# Shaping a minibinder against a PIN domain protein

A phenylalanine sits among isoleucines on a largely helical surface of the target, a PIN domain-containing protein from Actinomycetota. The starting design, a 78-residue minibinder, meets this surface with three helices and a loop.

Target sequence: MLSYYLDSSAILKIIFKEDESAALVKFITEPAITSSISRVEVLRTVQRIDPSRVQLAQSELAKINIVEPIPSILTIAENFSHEVTLRSLDAIHVATLIFLSTATGGLITYDKLMAKNAEQLGLRVLAPGTKN

Starting binder: QAIFNYLKNQAKSEAGGDASEEDLEALLKIFARAYKKFLKIAKRDIKKNKDKFPPEVVELALKAIDKDIKELEEFIAQ

This is the structural model for those sequences.
């Protein structure tokens, strides 16, 4: 059984139930993992787009194993080499994924820049329900 | 240093805002030992799964964790 790390874009697919959402939900057979910064990113986005879904967003977030960006995770994130082109919050996601290592299924993201940067690092990246 | 600020805030949260300095120091040591144990488990798990990640990323993670463990050990020994 594989566990997956979800970034905020993946969690938003579940909340807004877009074309990929059914494939994503079916693909995840174990509780997923994310960072607590995803709670901020997701809830702020939901409030901007459709505030009526805030309770749904909180319910979906409660099903996910949420990891605090503890000092050791931040140390990993801040020490990626200058050749790594992760945005600051994406570096925290990747650092969380590496630190836990038990999310061996890889990263699920629908953010194309996140996907490109994570693939350049050699991480396994997935986007269930998309052409690629 | 960032670790000790984190642990101090956790100790204050657990003990309440009016805890004595002696009580906070005792909780701080307890939390430092627990965090060190947690880091040792994370290090073991990263090594077990290292083939699933790029080697330079694994090395960076292990180095960061070792630094934090060393700082915790020095604090606990005081």
């Amino acid at each position: 059984m594989l566990s997956y790390y979800l970034d905020s874009s993946a969690i938003l697919k579940i909340i807004f139930k877009e074309d990929e959402s059914a494939a994503l939900v079916k693909f995840i057979t174990e509780p997923a993992i994310t960072s607590s910064i995803s709670r901020v990113e997701v809830l702020r986005t939901v409030q901007r787009i459709d505030p009526s879904r805030v309770q749904l967003a909180q319910s979906e977030l409660a099903k996910i194993n949420i990891v605090e960006p503890i000092p050791s995770i931040l140390t990993i994130a801040e020490n990626f080499s200058h050749e790594v082109t992760l945005r600051s919050l994406d570096a925290i996601h990747v650092a969380t994924l590496i630190f836990l290592s038990t999310a061996t299924g890889g990263l699920i993201t629908y953010d194309k820049l996140m996907a490109k940067n994570a693939e350049q690092l050699g991480l396994r990246v997935l986007a269930p329900g998309t052409k690629n | 240093q960032a670790i000790f600020n984190y642990l101090k805030n956790q100790a204050k949260s657990e003990a309440g805002g009016d805890a004595s300095e002696e009580d906070l120091e005792a909780l701080l040591k307890i939390f430092a030992r627990a965090y060190k144990k947690f880091l040792k488990i994370a290090k073991r798990d990263i090594k077990k799964n290292k083939d699933k990640f790029p080697p330079e990323v694994v090395e960076l993670a292990l180095k960061a964790i070792d630094k934090d463990i060393k700082e915790l050990e020095e604090f606990i020994a005081q």

All structures and outcomes here are predictions, with no measured affinities behind them. Each candidate makes swaps in the binder and is compared with the reference, the best design so far.

## Candidate 1: A42Q and F53H

With A42Q and F53H, the design ranks lower. Q42 still meets target F99, but H53 keeps only target I98, losing S101. The smaller, more polar ring may suit this loop position less well, though neither swap is tested alone.

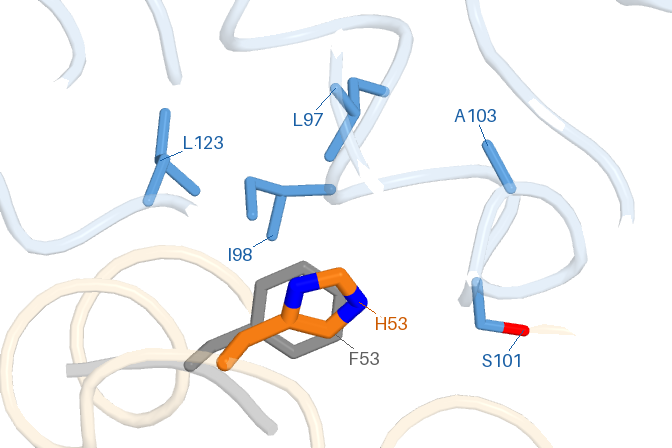
F53H near target I98 and S101, with the old side chain gray, the new one orange and target residues blue. Dashes in these pictures mark polar contacts in a single prediction; the text follows the consensus of the predictions, so the two can differ.

## Candidate 2: A34E and Y35H

A34E and Y35H give stronger predicted binding and enter the reference. Position 34 makes no lasting contact either way. In helix 2, Y35 lies against target I70 and hydrogen-bonds to S72, whereas H35 only grazes I70. Binder D68 gains a hydrogen bond to the target S72 backbone, which may compensate.

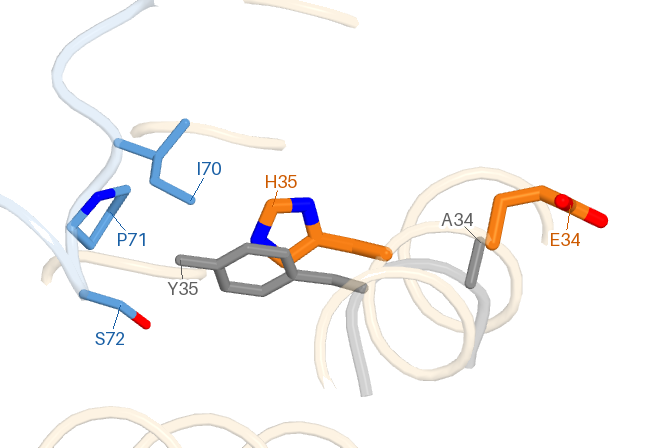
Y35H and A34E, shown with target I70, P71 and S72.

## Candidate 3: I3F

I3F makes the design far less likely to bind, by the model. I3, in helix 1, rests on target P71; with F3, no reliable complex emerges. A rigid aromatic ring is probably too bulky here.

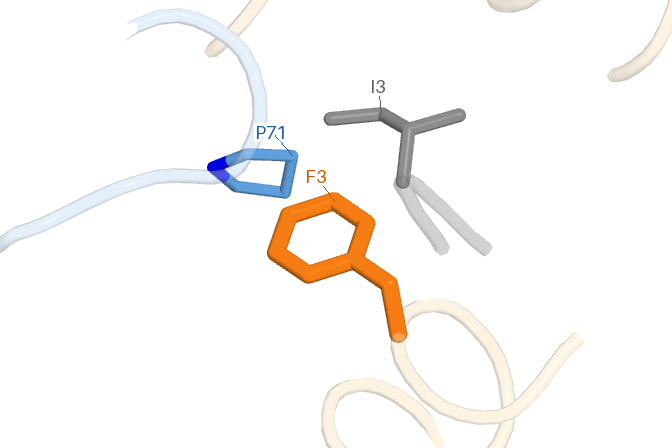
I3F beside target P71, overlaid on the reference pose.

## Candidate 4: A61Y

The A61Y candidate is expected to be a weaker binder. A61, in helix 3, touches target I76. Y61 instead meets target V67, I70, F99 and L100 and hydrogen-bonds to the E68 backbone, in a different pose. The ring apparently cannot fit the original arrangement, and its new contacts do not make up for the move.

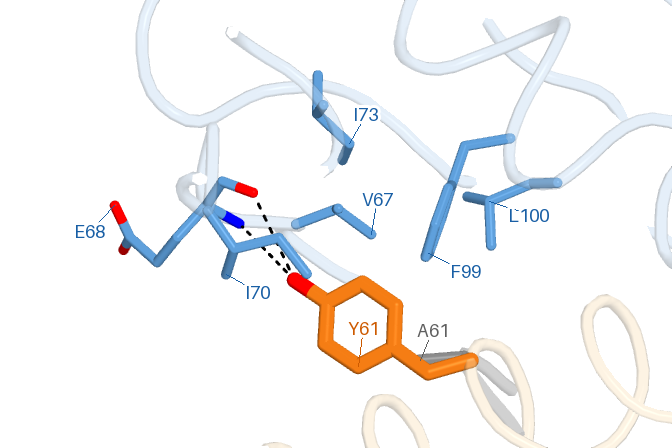
A61Y among target V67, E68, I70, F99 and L100, with the old binder overlaid on the new pose.

## Candidate 5: N49Y, L60M, I65V and D68L

Together, N49Y, L60M, I65V and D68L rank far lower, and the binder's placement becomes uncertain. In the reference, N49 touches target T104, L60 covers target I76, N79 and F80, and I65 meets target F99. Leucine cannot reproduce D68's hydrogen bonds to target S72, one plausible cause among several.

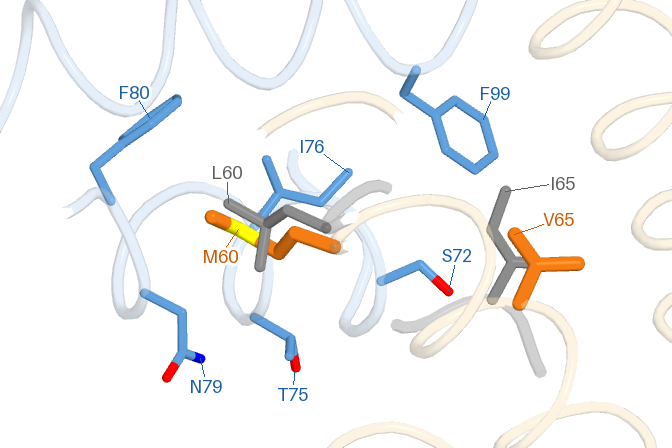
L60M and I65V near target I76, F80 and F99, overlaid on the reference pose.

## Candidate 6: A2L

Predicted binding is weaker with A2L. Alanine only brushes target P71, while leucine settles against it. The contacts do not explain why this fuller hydrophobic fit fares worse.

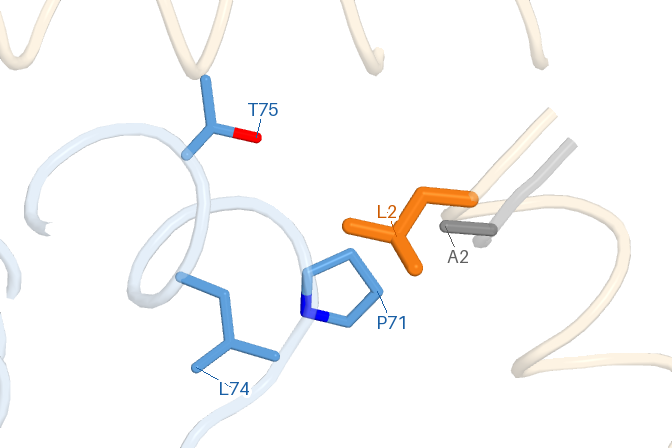
A2L near target P71, L74 and T75.

## Candidate 7: I46L

I46L ranks higher and is carried forward. I46, in helix 2, leans on target F99; L46 instead meets target S101 and hydrogen-bonds to it through the binder backbone. Moving the side-chain branch outward may let the helix settle more favorably.

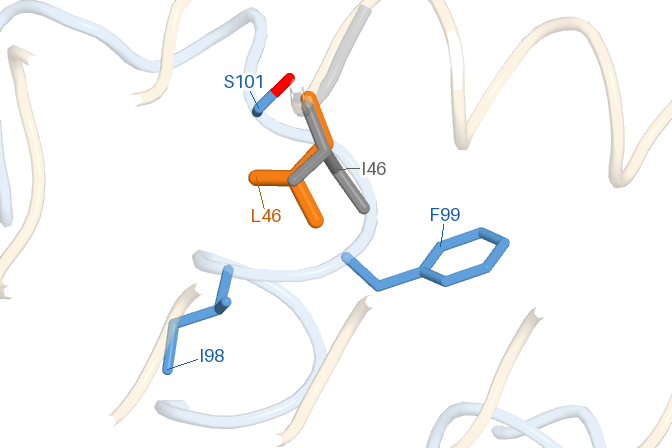
I46L beside target I98, F99 and S101.

## Candidate 8: K8R and F53N

K8R with F53N is less likely to bind, by the model. Position 8 stays out of the interface. N53 trades the ring's contacts with target L97 and S101 for a hydrogen bond to S101, while binder L46 loses its own bond there. The polar contact seems a poor substitute for hydrophobic cover.

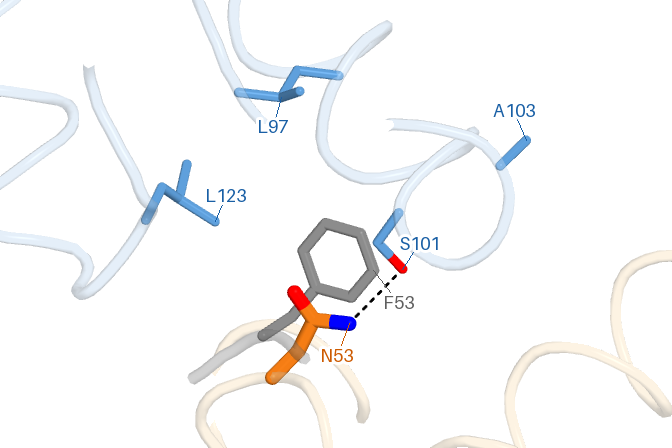
F53N near target L97 and S101.

## Candidate 9: A2R and I3V

A2R and I3V are expected to make a stronger binder, and both join the reference. V3 preserves the contact with target P71. R2 reaches well beyond alanine, lying along target P71, hydrogen-bonding to T75 and forming a salt bridge with E78. These polar links are an attractive explanation, but valine may contribute too.

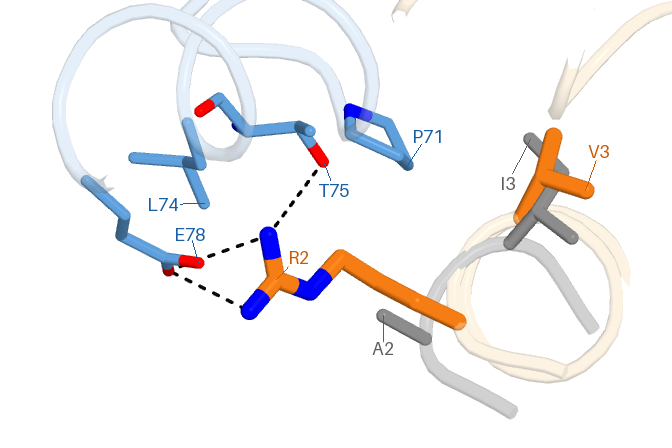
A2R and I3V with target P71, T75 and E78.

## Candidate 10: R2V, L39K, L46F and F53V

Predicted binding is far weaker after R2V, L39K, L46F and F53V, with no dependable pose. V2 cannot form a salt bridge to target E78, and K39 puts charge where leucine meets target F99. The other swaps reshape residues facing target S101. Any of these could be responsible.

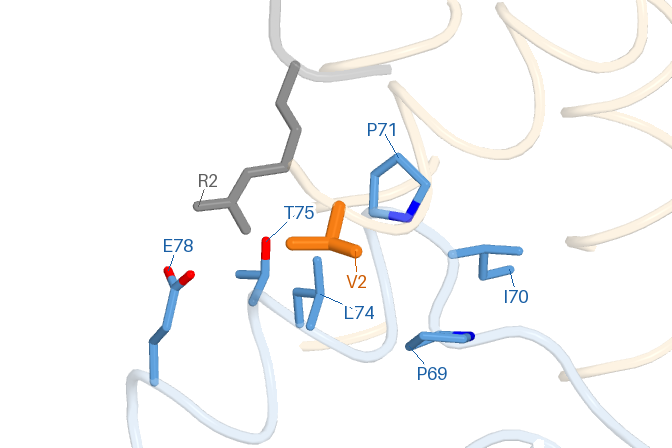
R2V near target P71, T75 and E78, overlaid on the reference pose.

## Candidate 11: F53L and I65Y

The pair F53L and I65Y ranks lower. Y65 keeps target F99 and adds S72, but L53 loses target L97. Binder L39 and A42 also leave target F99, suggesting that helix 2 sits less snugly despite gains elsewhere.

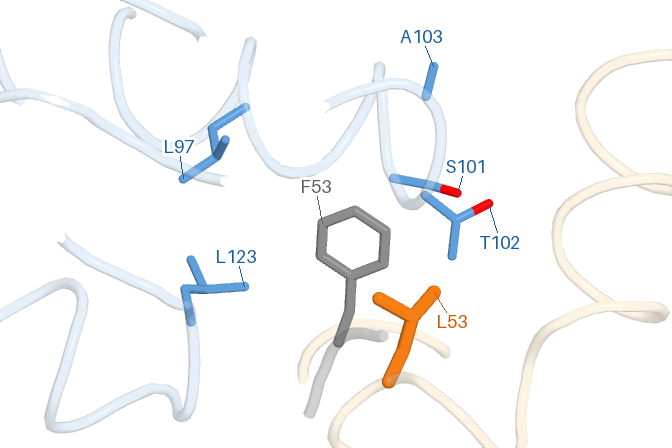
F53L near target L97, S101 and T102.

## Candidate 12: F38A, A42L, K52G and L60K

By the model, F38A, A42L, K52G and L60K make binding far less likely, leaving no trustworthy complex. F38A removes a ring from target I70 and F99, A42L adds bulk beside F99, and K52G removes the side chain meeting target T104. L60K brings charge toward target I76 and F80. Their effects cannot be separated.

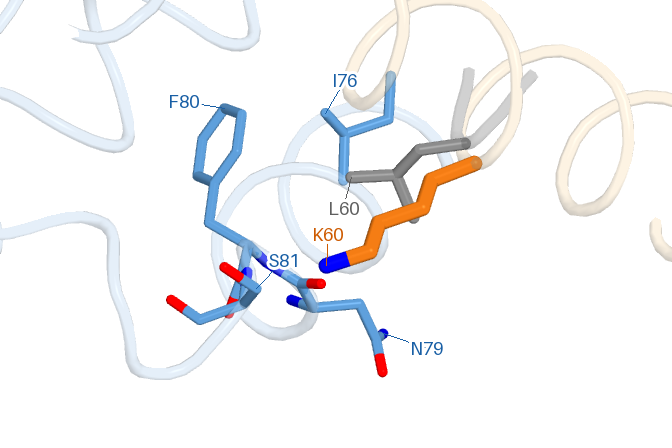
L60K near target I76, N79 and F80, overlaid on the reference pose.

## Candidate 13: A42W and D68V

A42W with D68V ranks far lower, and the binder cannot be placed reliably. Tryptophan may crowd target F99 where alanine fits, while valine cannot supply aspartate's hydrogen bonds to target S72.

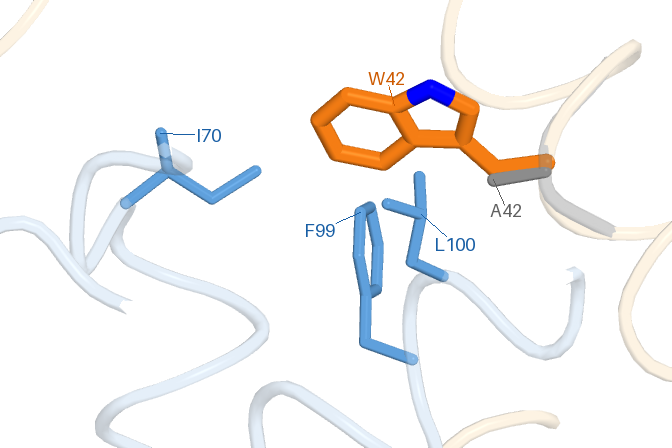
A42W near target I70, F99 and L100, overlaid on the reference pose.

## Candidate 14: F53I

F53I alone weakens predicted binding. I53 retains target S101 but loses L97, and binder L46 and N49 each give up an interaction with S101. Hydrophobicity is apparently insufficient: phenylalanine's reach and shape seem to matter, consistent with the histidine, asparagine and leucine candidates.

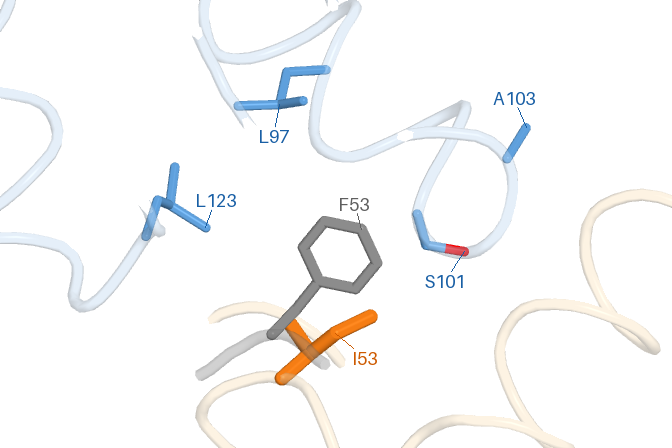
F53I near target L97 and S101.

## Candidate 15: Y6T, A42V, D45T and L46V

A much weaker binder is expected from Y6T, A42V, D45T and L46V, and its pose is unresolved. Y6T removes a ring from target I70 and P71. The other swaps place β-branched residues, which tend to destabilize helices, along helix 2 opposite target F99 and S101. Either effect could contribute.

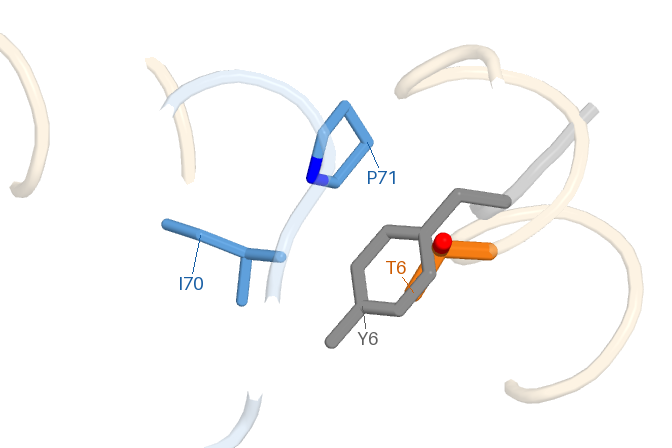
Y6T beside target I70 and P71, overlaid on the reference pose.

## Candidate 16: Y6I and A61G

With Y6I and A61G, the design ranks far lower. I6 keeps target P71 but loses I70, G61 only skims target I76 and I98, and binder R2 loses its hydrogen bond to target T75. Thinner packing and glycine's flexibility may both be costly.

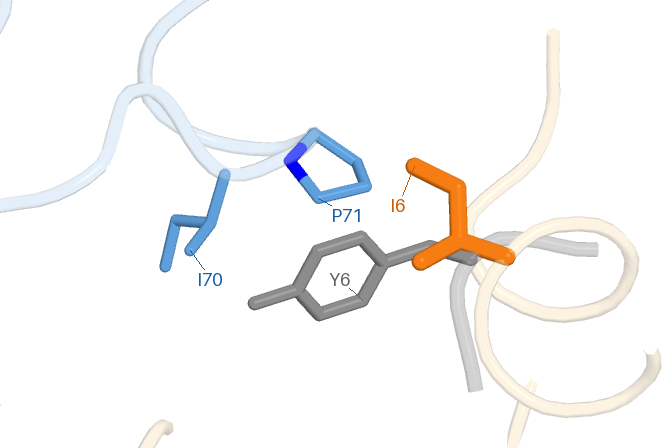
Y6I beside target I70 and P71.

## Candidate 17: R2M, K8R, Q10K and K29M

R2M, K8R, Q10K and K29M leave predicted binding about the same, so the reference stands. M2 gives up arginine's polar links but lies against target P71 and L74; the other positions make no lasting contact. The salt bridge thus appears dispensable, perhaps because a long, flexible side chain can compensate through packing.

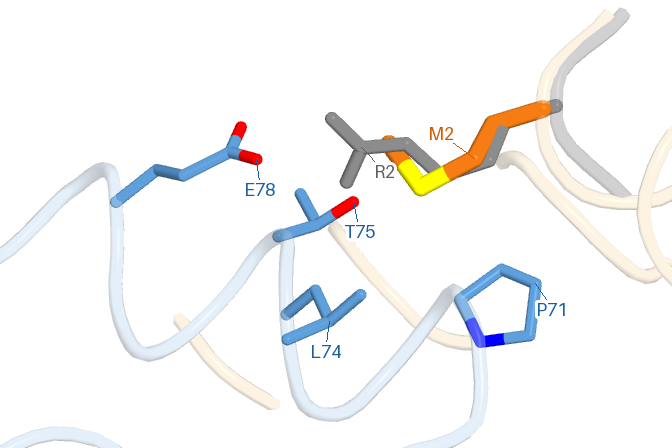
R2M with target P71, L74, T75 and E78.

## Candidate 18: F4L, E34D, P54K and A61K

F4L, E34D, P54K and A61K make the design more likely to bind, by the model, and all are kept. Positions 4 and 34 remain outside the interface. K54 retains target G122, adds L121 and hydrogen-bonds to the Q120 backbone. K61 extends from target I76 to I98 and F99, hydrogen-bonding to the F99 backbone.

Lysine's flexible hydrocarbon stem can cover nonpolar surface while its amine reaches a carbonyl. This may outweigh losses along helix 2, though no single swap is isolated.

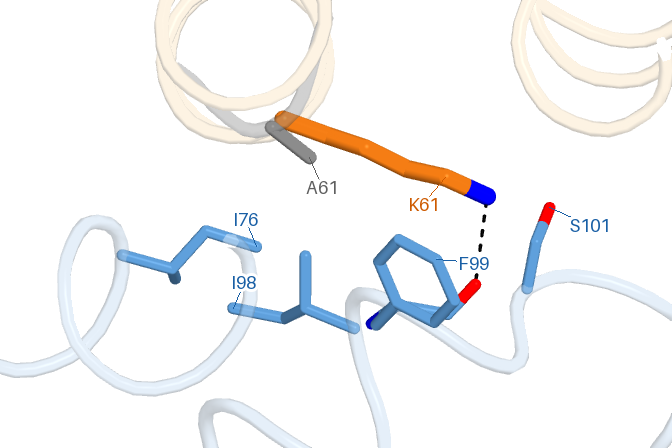
A61K among target I76, I98, F99 and S101.

## The resulting design

Candidate 18 is the best overall and ranks far higher than the start. It carries A2R, I3V, F4L, A34D, Y35H, I46L, P54K and A61K.

Final binder: QRVLNYLKNQAKSEAGGDASEEDLEALLKIFARDHKKFLKIAKRDLKKNKDKFKPEVVELKLKAIDKDIKELEEFIAQ

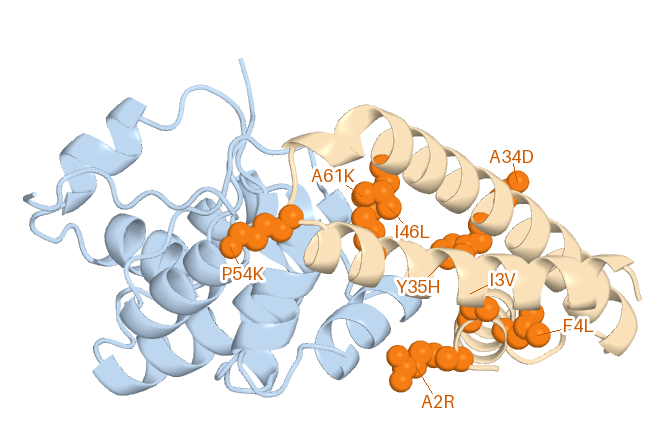
The final complex, with the target pale blue, the binder pale orange and side chains that differ from the start as orange spheres.

## What this target wants

The predictions favor hydrophobic cover around target F99, supplied by binder F38, L39 and I65, with binder V57 and L60 extending it to target I98 and F80. At target P71, they favor a modest aliphatic residue at binder position 3 and probably a ring at 6. Long side chains, arginine or methionine, suit position 2. Leucine is preferred to isoleucine at 46, and every candidate replacing F53 ranks lower.

Around this core, the favored design has D68 hydrogen-bonding to target S72, and lysines at 54 and 61 reaching the target backbone. The predictions argue against aromatic bulk at 3 or 61. More tentatively, because these swaps come only in combinations, they discourage enlarging A42, placing charge at 39 or 60, and making position 68 hydrophobic.